# Interface mutations in a nanobody designed against a phage connector protein

The target is a phage gp6-like head-tail connector protein.

Target sequence: MKRTKSMIYKETSKSIDLFLYATSDDDLYRRMITPIIENLRKKAIKGAYDKEKAVDAYYYIATEASKNYNKDFGYSFSVSDRFSAAVDMEEYYREDEVFL

Starting nanobody, numbered sequentially rather than by an antibody scheme: QVQLVESGGGLVQAGASLRLSCAASGSSISSKNNIMGWYRQAPGKQRELVAAIRNKGERINYADSVKGRFTISRDRAKNMVYLQMNSLKPEDTAVYYCNFLQLESGKPYNSWGQGTQVTVSS

Co-folded model of the target and the binder:
């Protein structure tokens, strides 16, 4: 993923709301998050975990969640909010007790 | 499973204070990477995140509309989360929901309380 100037981590109530929404969506978990976590686990076992690329993967999930949120509530998250949610998702799943 | 029990809502005059409580049971909030928070929803409006507290790193965040007036805190020994609401305004009138997000065996589980009504009269 090509990084832009708007891709800056800034924790806000909006970025946290998106993070909670994305991680709570059973369909996203099954379809998109599970395959990403398994791929990242394999890379971590081989010593090849790339945090920037992991955040890129979660950014696409945060963007998909933002589209669903917009359908439900009519709100569109900024690039900064989506990027910040992705950083939070990467940390959240990587630091899970069963990740490795 | 985590069950959430909320209390402390009511009817108050503008400028008053209320303290909301949320008791979590069925899992320890001190031993896992979790997030507890308060959302609110007024009639005809979207829900909004009011305050959140993350177990990891003791990180706290507030909506701009409540900064300086509301304080989230927790008691890890009692598995309690609190929202101290000072200088209440009619615009704070809403149903307030406690929320808890935790990973269980790599899968996220999101729990919501039943909600408690806060009404602030002018």
């Amino acid at each position: 993923m090509k990084r832009t100037k708007s891709m800056i981590y800034k924790e806000t109530s909006k970025s946290i709301d998106l993070f909670l929404y994305a991680t709570s969506d059973d369909d996203l978990y099954r379809r998109m998050i599970t395959p990403i976590i398994e791929n990242l686990r394999k890379k971590a076992i081989k010593g090849a975990y790339d945090k920037e690329k992991a955040v890129d993967a979660y950014y696409y999930i945060a963007t998909e969640a933002s589209k669903n949120y917009n359908k439900d509530f009519g709100y569109s998250f900024s690039v900064s909010d989506r990027f910040s949610a992705a950083v939070d998702m990467e940390e959240y799943y990587r630091e899970d007790e069963v990740f490795l | 499973q985590v069950q959430l029990v909320e209390s402390g809502g009511g009817l108050v005059q503008a400028g008053a204070s209320l303290r909301l409580s949320c008791a979590a049971s069925g899992s320890s909030i001190s031993s896992k990477n979790n997030i507890m928070g308060w959302y609110r929803q007024a009639p005809g409006k979207q829900r909004e995140l009011v305050a959140a507290i993350r177990n990891k790193g003791e990180r706290i965040n507030y909506a701009d509309s409540v900064k300086g007036r509301f304080t989230i805190s927790r008691d890890r020994a009692k598995n309690m989360v609190y929202l101290q609401m000072n200088s209440l305004k009619p615009e704070d009138t809403a149903v307030y929901y406690c929320n808890f997000l935790q990973l269980e065996s790599g899968k996220p589980y999101n729990s919501w309380g039943q909600g408690t009504q806060v009404t602030v009269s002018s």

Every structure and outcome described here comes from computational prediction, not from measurement.

1. The binder is altered by E104K/S105G, and its predicted grip on the target loosens. CDR3 position 104 has no steady contact with either charge, while serine and glycine at 105 both only graze target D96 and V98. These contacts do not explain the loss, and the starting design remains the incumbent.

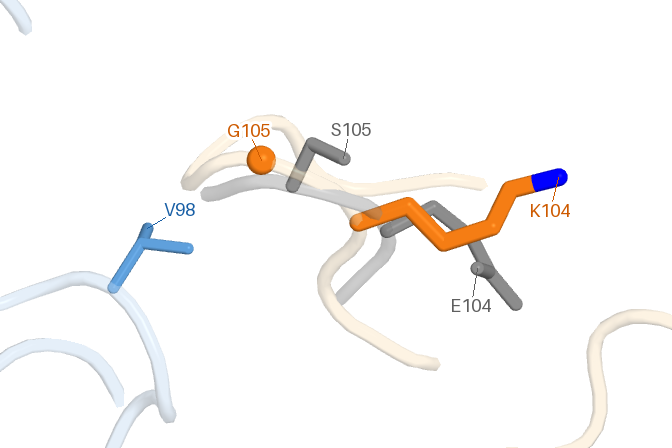
Binder mutations S105G and E104K near target V98, with old side chains in gray, new ones in orange and target residues in blue. The close-ups each come from a single predicted structure, whose polar contacts are dashed; the text counts only contacts that most of the models share.

2. Here R54S/S105D is examined. Predicted binding is greatly diminished, and the variant cannot be reliably placed on the target. In the incumbent, CDR2 residue R54 forms salt bridges with target E11 and D88, which a short, neutral serine cannot reproduce. Aspartate at 105 may also be repelled by target D96.

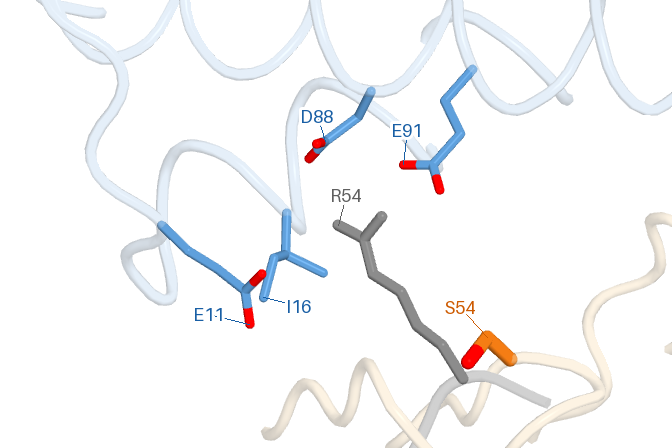
R54S with target E11, I16, D88 and E91.

3. Modeling suggests that, upon L103T/K107E, the binder loses much of its affinity, leaving no dependable model of the complex. In the incumbent's CDR3, L103 rests against target Y92, Y93 and D96, and K107 against target Y29. Threonine offers less hydrophobic surface and glutamate brings negative charge to an acidic target, so either could be responsible.

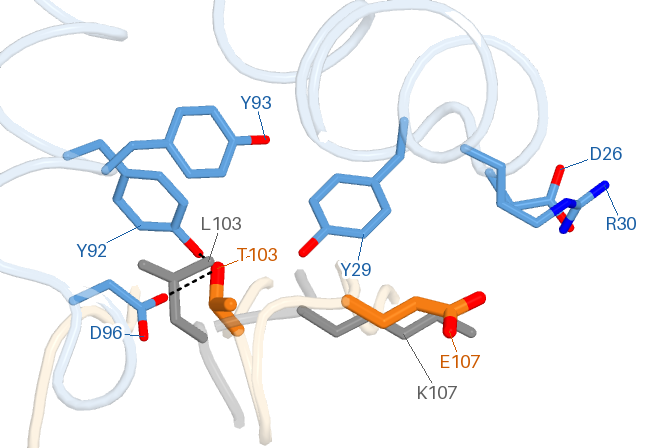
L103T and K107E with target D26, Y29, R30, Y92, Y93 and D96.

4. In the I35V/G106V variant, predicted recognition of the target is poorer than in the incumbent. Shortening CDR1 residue 35 preserves contact with target L20 but gives up F19. The backbone hydrogen bonds from binder G106 to target Y29 and D96 disappear, as does that from binder Q102 to target Y92. Valine may restrict a loop shape that glycine allows, and new packing by binder N61 and L101 apparently does not compensate.

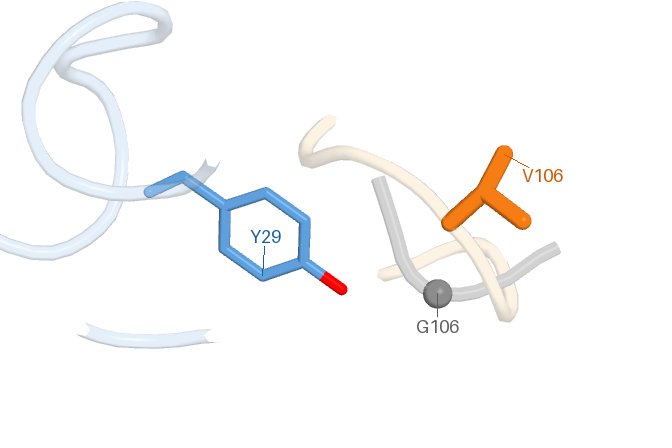
G106V with target Y29, the old binder superposed on the new pose.

5. In the calculations, R54T/R59K appears to compromise binding severely, and the binding mode becomes uncertain. The incumbent's two CDR2 arginines pair with target carboxylates, R54 with E11 and D88, and R59 with E91. Lysine keeps the charge at 59 whereas threonine removes it at 54, which makes the latter the likelier, though unproven, cause.

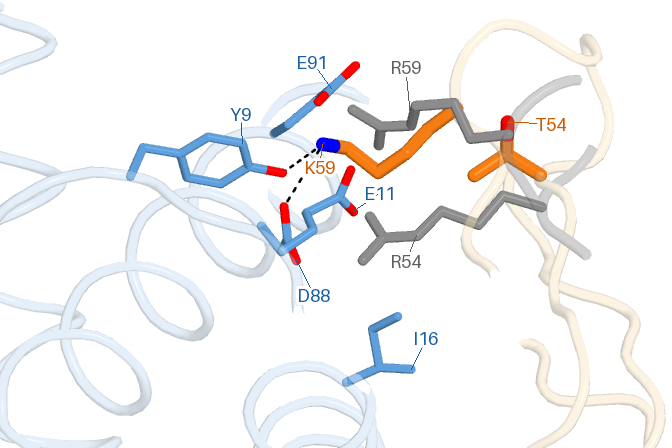
R59K and R54T with target Y9, E11, I16, D88 and E91.

6. When K56R/P108L is introduced, predicted affinity falls sharply and no trustworthy arrangement emerges. Binder K56 originally forms a salt bridge with target E95, and binder P108 lies against target T23 and Y29. Since arginine conserves the charge, losing the rigid proline in CDR3 is a plausible explanation.

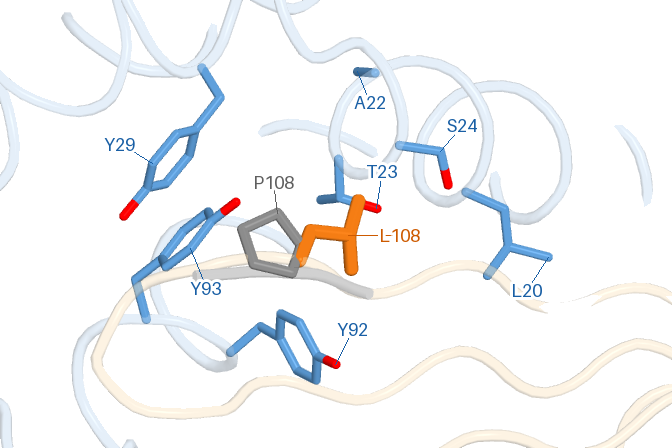
P108L with target L20, A22, T23, S24, Y29, Y92 and Y93, the variant superposed on the earlier design's pose.

7. The binder is altered by K56Y/Q102A, and its modeled grip weakens, with its position on the target unresolved. Tyrosine cannot replace the salt bridge from binder K56 to target E95. Binder Q102 bonds to target Y92 through its backbone, which alanine retains, so any effect there would probably be indirect.

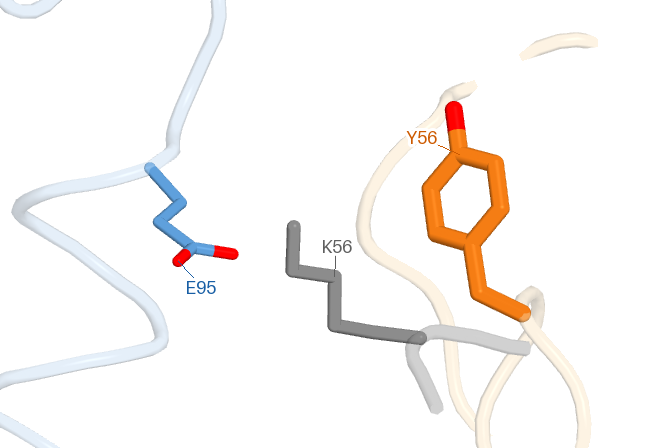
K56Y with target E95.

8. Here R59Y/L101D is examined. Computed binding is much diminished, and the complex is not modeled with confidence. Tyrosine removes the charge that pairs binder R59 with target E91. In CDR3, aspartate replaces a leucine nestled against target F19, L20 and Y92, where burying a carboxylate should be costly.

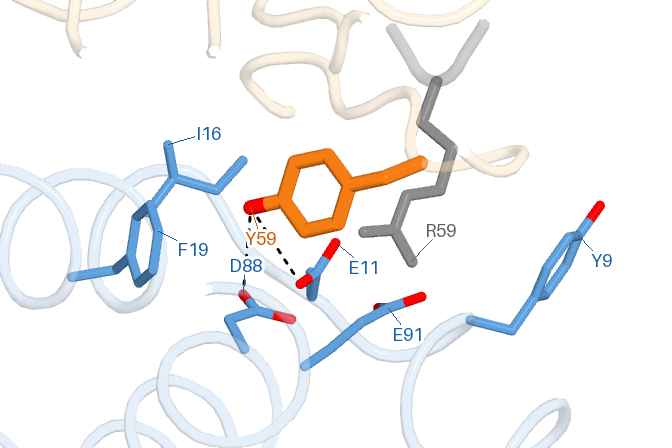
R59Y with target Y9, E11, I16, F19, D88 and E91.

9. Modeling suggests that, upon N33L/K56R, the binder loses a great deal of affinity and has no well-defined placement. CDR1 residue N33 originally sits against target Y92, near acidic residues that may suit an amide better than leucine. K56R has now appeared in two much poorer variants, so even this conservative change to the partner of target E95 cannot be assumed harmless.

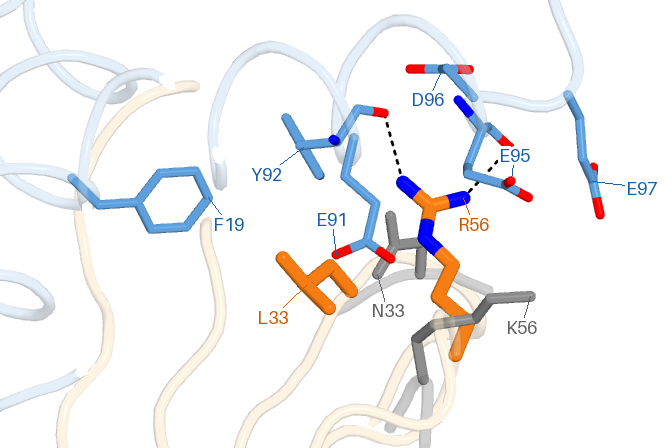
K56R and N33L with target F19, E91, Y92, E95, D96 and E97.

10. In the S31T/S105N variant, predicted recognition is far poorer than in the incumbent, and the docking is unreliable. Both binder serines are peripheral, with S31 in CDR1 brushing target E97 and S105 brushing target D96 and V98. Such faint contacts do not account for so large a loss.

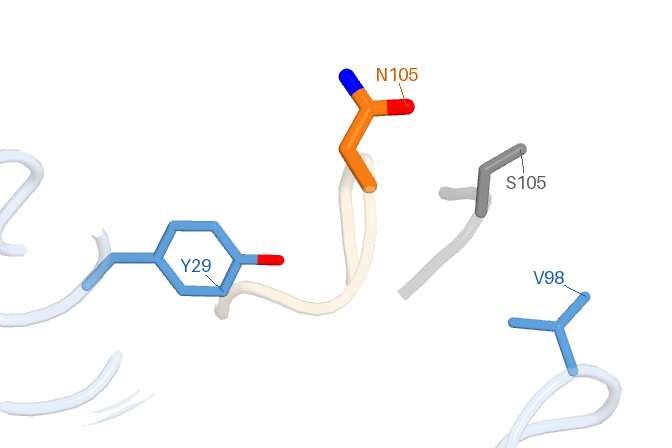
S105N with target Y29 and V98, the variant superposed on the earlier design's pose.

11. According to the prediction, K56V/P108M appears to compromise binding heavily, leaving the interface undefined. Valine cannot form a salt bridge with target E95, and flexible methionine replaces the proline ring that lies against target T23 and Y29. The same two positions changed in variant 6, and their contributions remain inseparable.

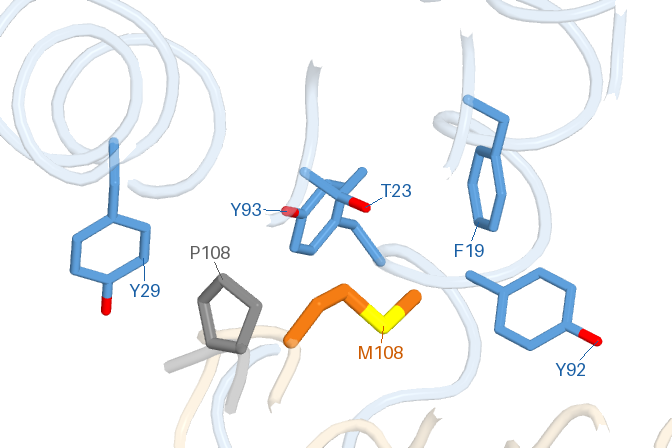
P108M with target F19, T23, Y29, Y92 and Y93.

12. When N33L/S105G is introduced, predicted affinity falls and the binder's orientation is uncertain. Variant 1 carried S105G and still gave a defined complex, whereas neither variant with N33L does. This hints that the asparagine beside target Y92 matters, although it is never changed alone.

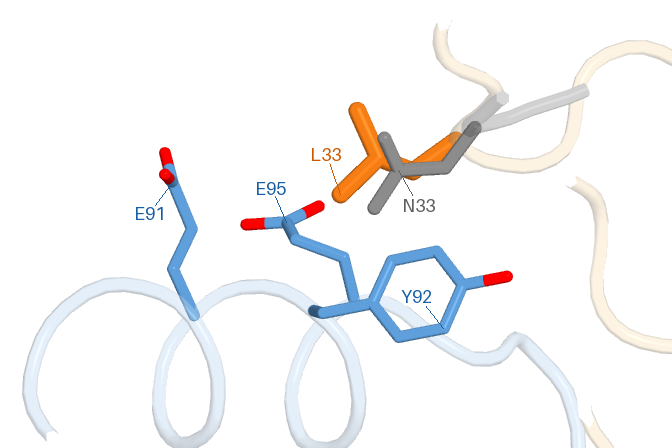
N33L with target E91, Y92 and E95.

13. The binder is altered by S105R/G106K, and its predicted grip loosens greatly, with no credible bound structure. Positive charges might seem suited to nearby target D96. However, two long side chains could distort the turn from which binder G106 bonds to target Y29 and D96, a reading consistent with variant 4.

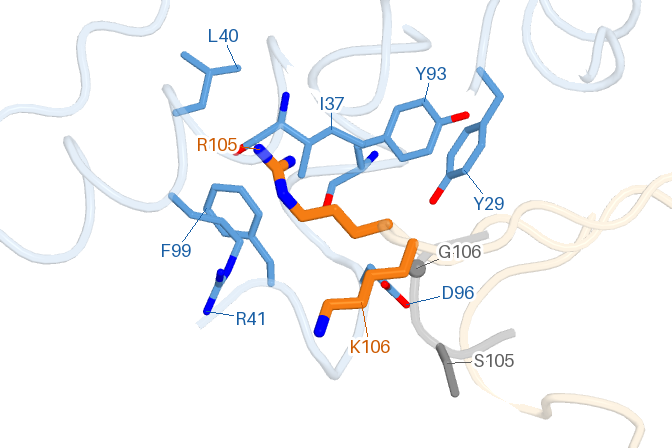
S105R and G106K with target Y29, I37, L40, R41, Y93, D96 and F99, the variant superposed on the earlier design's pose.

14. Here E58D/L101W is examined. Predicted binding is greatly enhanced, and this variant becomes the incumbent. Tryptophan keeps the leucine's contacts with target F19, L20 and Y92, and additionally packs against and hydrogen-bonds to target T23. Binder I35, A52 and N61 gain packing on target Y92, I16 and E11, respectively, although backbone bonds from binder Q102 and L103 to target Y92, and from binder G106 to target Y29, are lost. CDR2 position 58 has no steady contact before or after, so fuller coverage of the hydrophobic patch by the indole is the likely, though not isolated, cause.

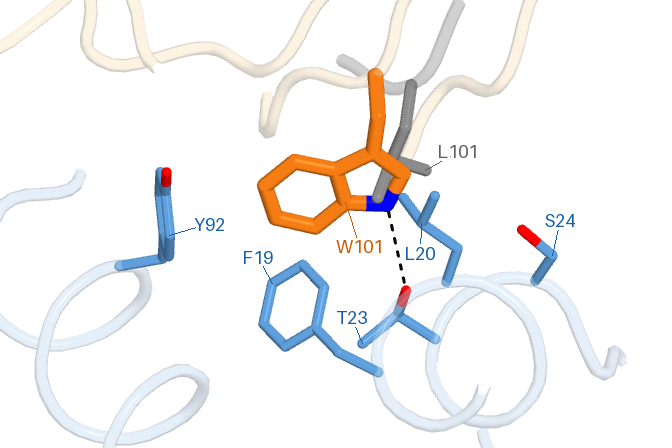
L101W with target F19, L20, T23, S24 and Y92.

15. Modeling suggests that, upon I35M/N110R, the binder retains about the same affinity. Methionine adds target L20 to the F19 and Y92 contacts that isoleucine now makes. In CDR3, arginine trades the hydrogen bond from N110 to target S24 for packing on target L20 and S24. Binder G106 regains its bond to target Y29, while binder S105 loses one to target E97. The exchanges may cancel, and neither mutation is carried forward.

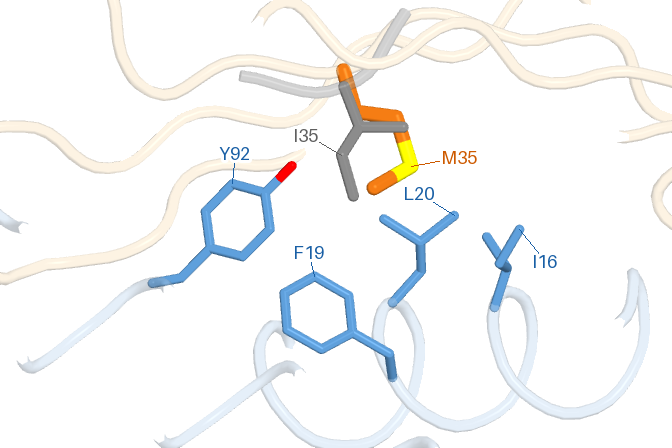
I35M with target I16, F19, L20 and Y92.

16. In the W101F/E104K variant, predicted recognition is poorer than in the incumbent. Phenylalanine touches the same target residues as tryptophan but lacks the ring NH needed to hydrogen-bond to T23. Binder P108 gains contact with target S24, and binder L103 loses target D96. The missing bond is a reasonable explanation, yet E104K, which only skims target D96 and E97, also accompanied the loss in variant 1.

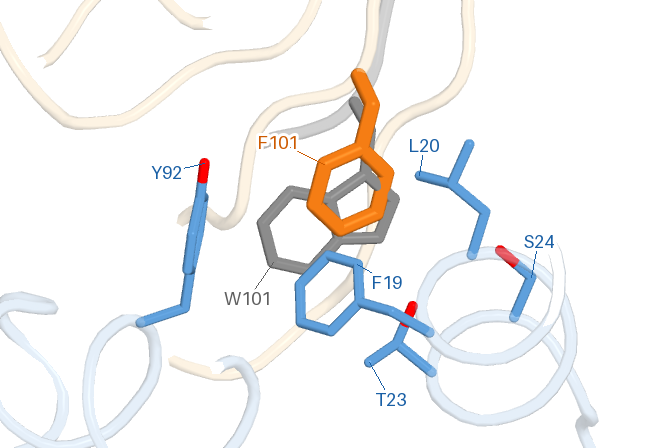
W101F with target F19, L20, T23, S24 and Y92.

17. In the calculations, I60T/K107R appears to boost binding, and both mutations are kept. In CDR2, threonine lightly touches target E11, where isoleucine had no steady contact. In CDR3, arginine lies against target Y29 as lysine did. Its flat guanidinium group may suit the aromatic ring better, but the contacts change too little to establish a cause.

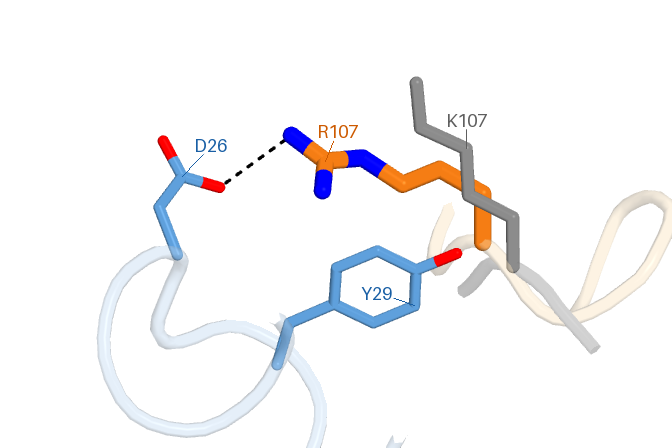
K107R with target D26 and Y29.

The best design overall carries E58D/I60T/L101W/K107R. It is predicted to bind far better than the starting nanobody, and its interface is modeled with confidence.

Final sequence: QVQLVESGGGLVQAGASLRLSCAASGSSISSKNNIMGWYRQAPGKQRELVAAIRNKGDRTNYADSVKGRFTISRDRAKNMVYLQMNSLKPEDTAVYYCNFWQLESGRPYNSWGQGTQVTVSS

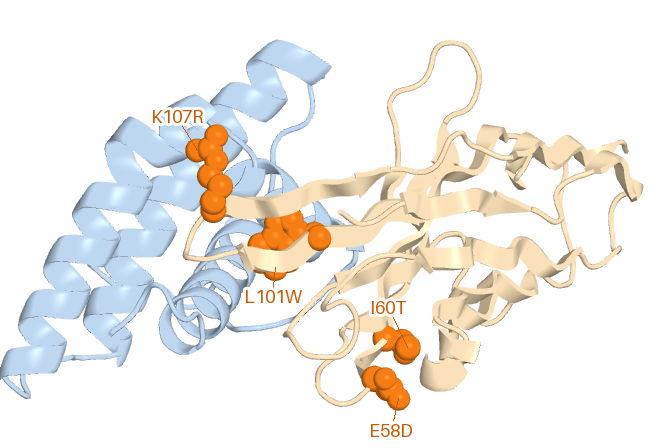
The whole final complex, with the target in pale blue, the binder in pale orange and side chains that differ from the start as orange spheres.

Because the mutations come in pairs, preferences at single positions remain inferences. The predictions favor a large aromatic hydrogen-bond donor, tryptophan, at binder position 101, covering target F19, L20, T23 and Y92. Hydrophobic binder residues flank it, with isoleucine or possibly methionine at 35 and leucine at 103. Around this core, they favor positive charge against the target's carboxylates: binder R54 with E11 and D88, K56 with E91 and E95, R59 with E11, and K32 with E97.

The favored CDR3 keeps a small serine at 105, glycine at 106 and proline at 108, with arginine at 107 against target Y29. Binder N33 supplies an amide beside target Y92 and E95, while the unvaried binder Y39 and N61 hydrogen-bond to target D17 and to the target backbone at E11 and S13. The predictions argue against removing the CDR2 positive charges, placing acidic side chains at binder positions 101, 105 or 107, and replacing the glycine or proline that probably shape CDR3.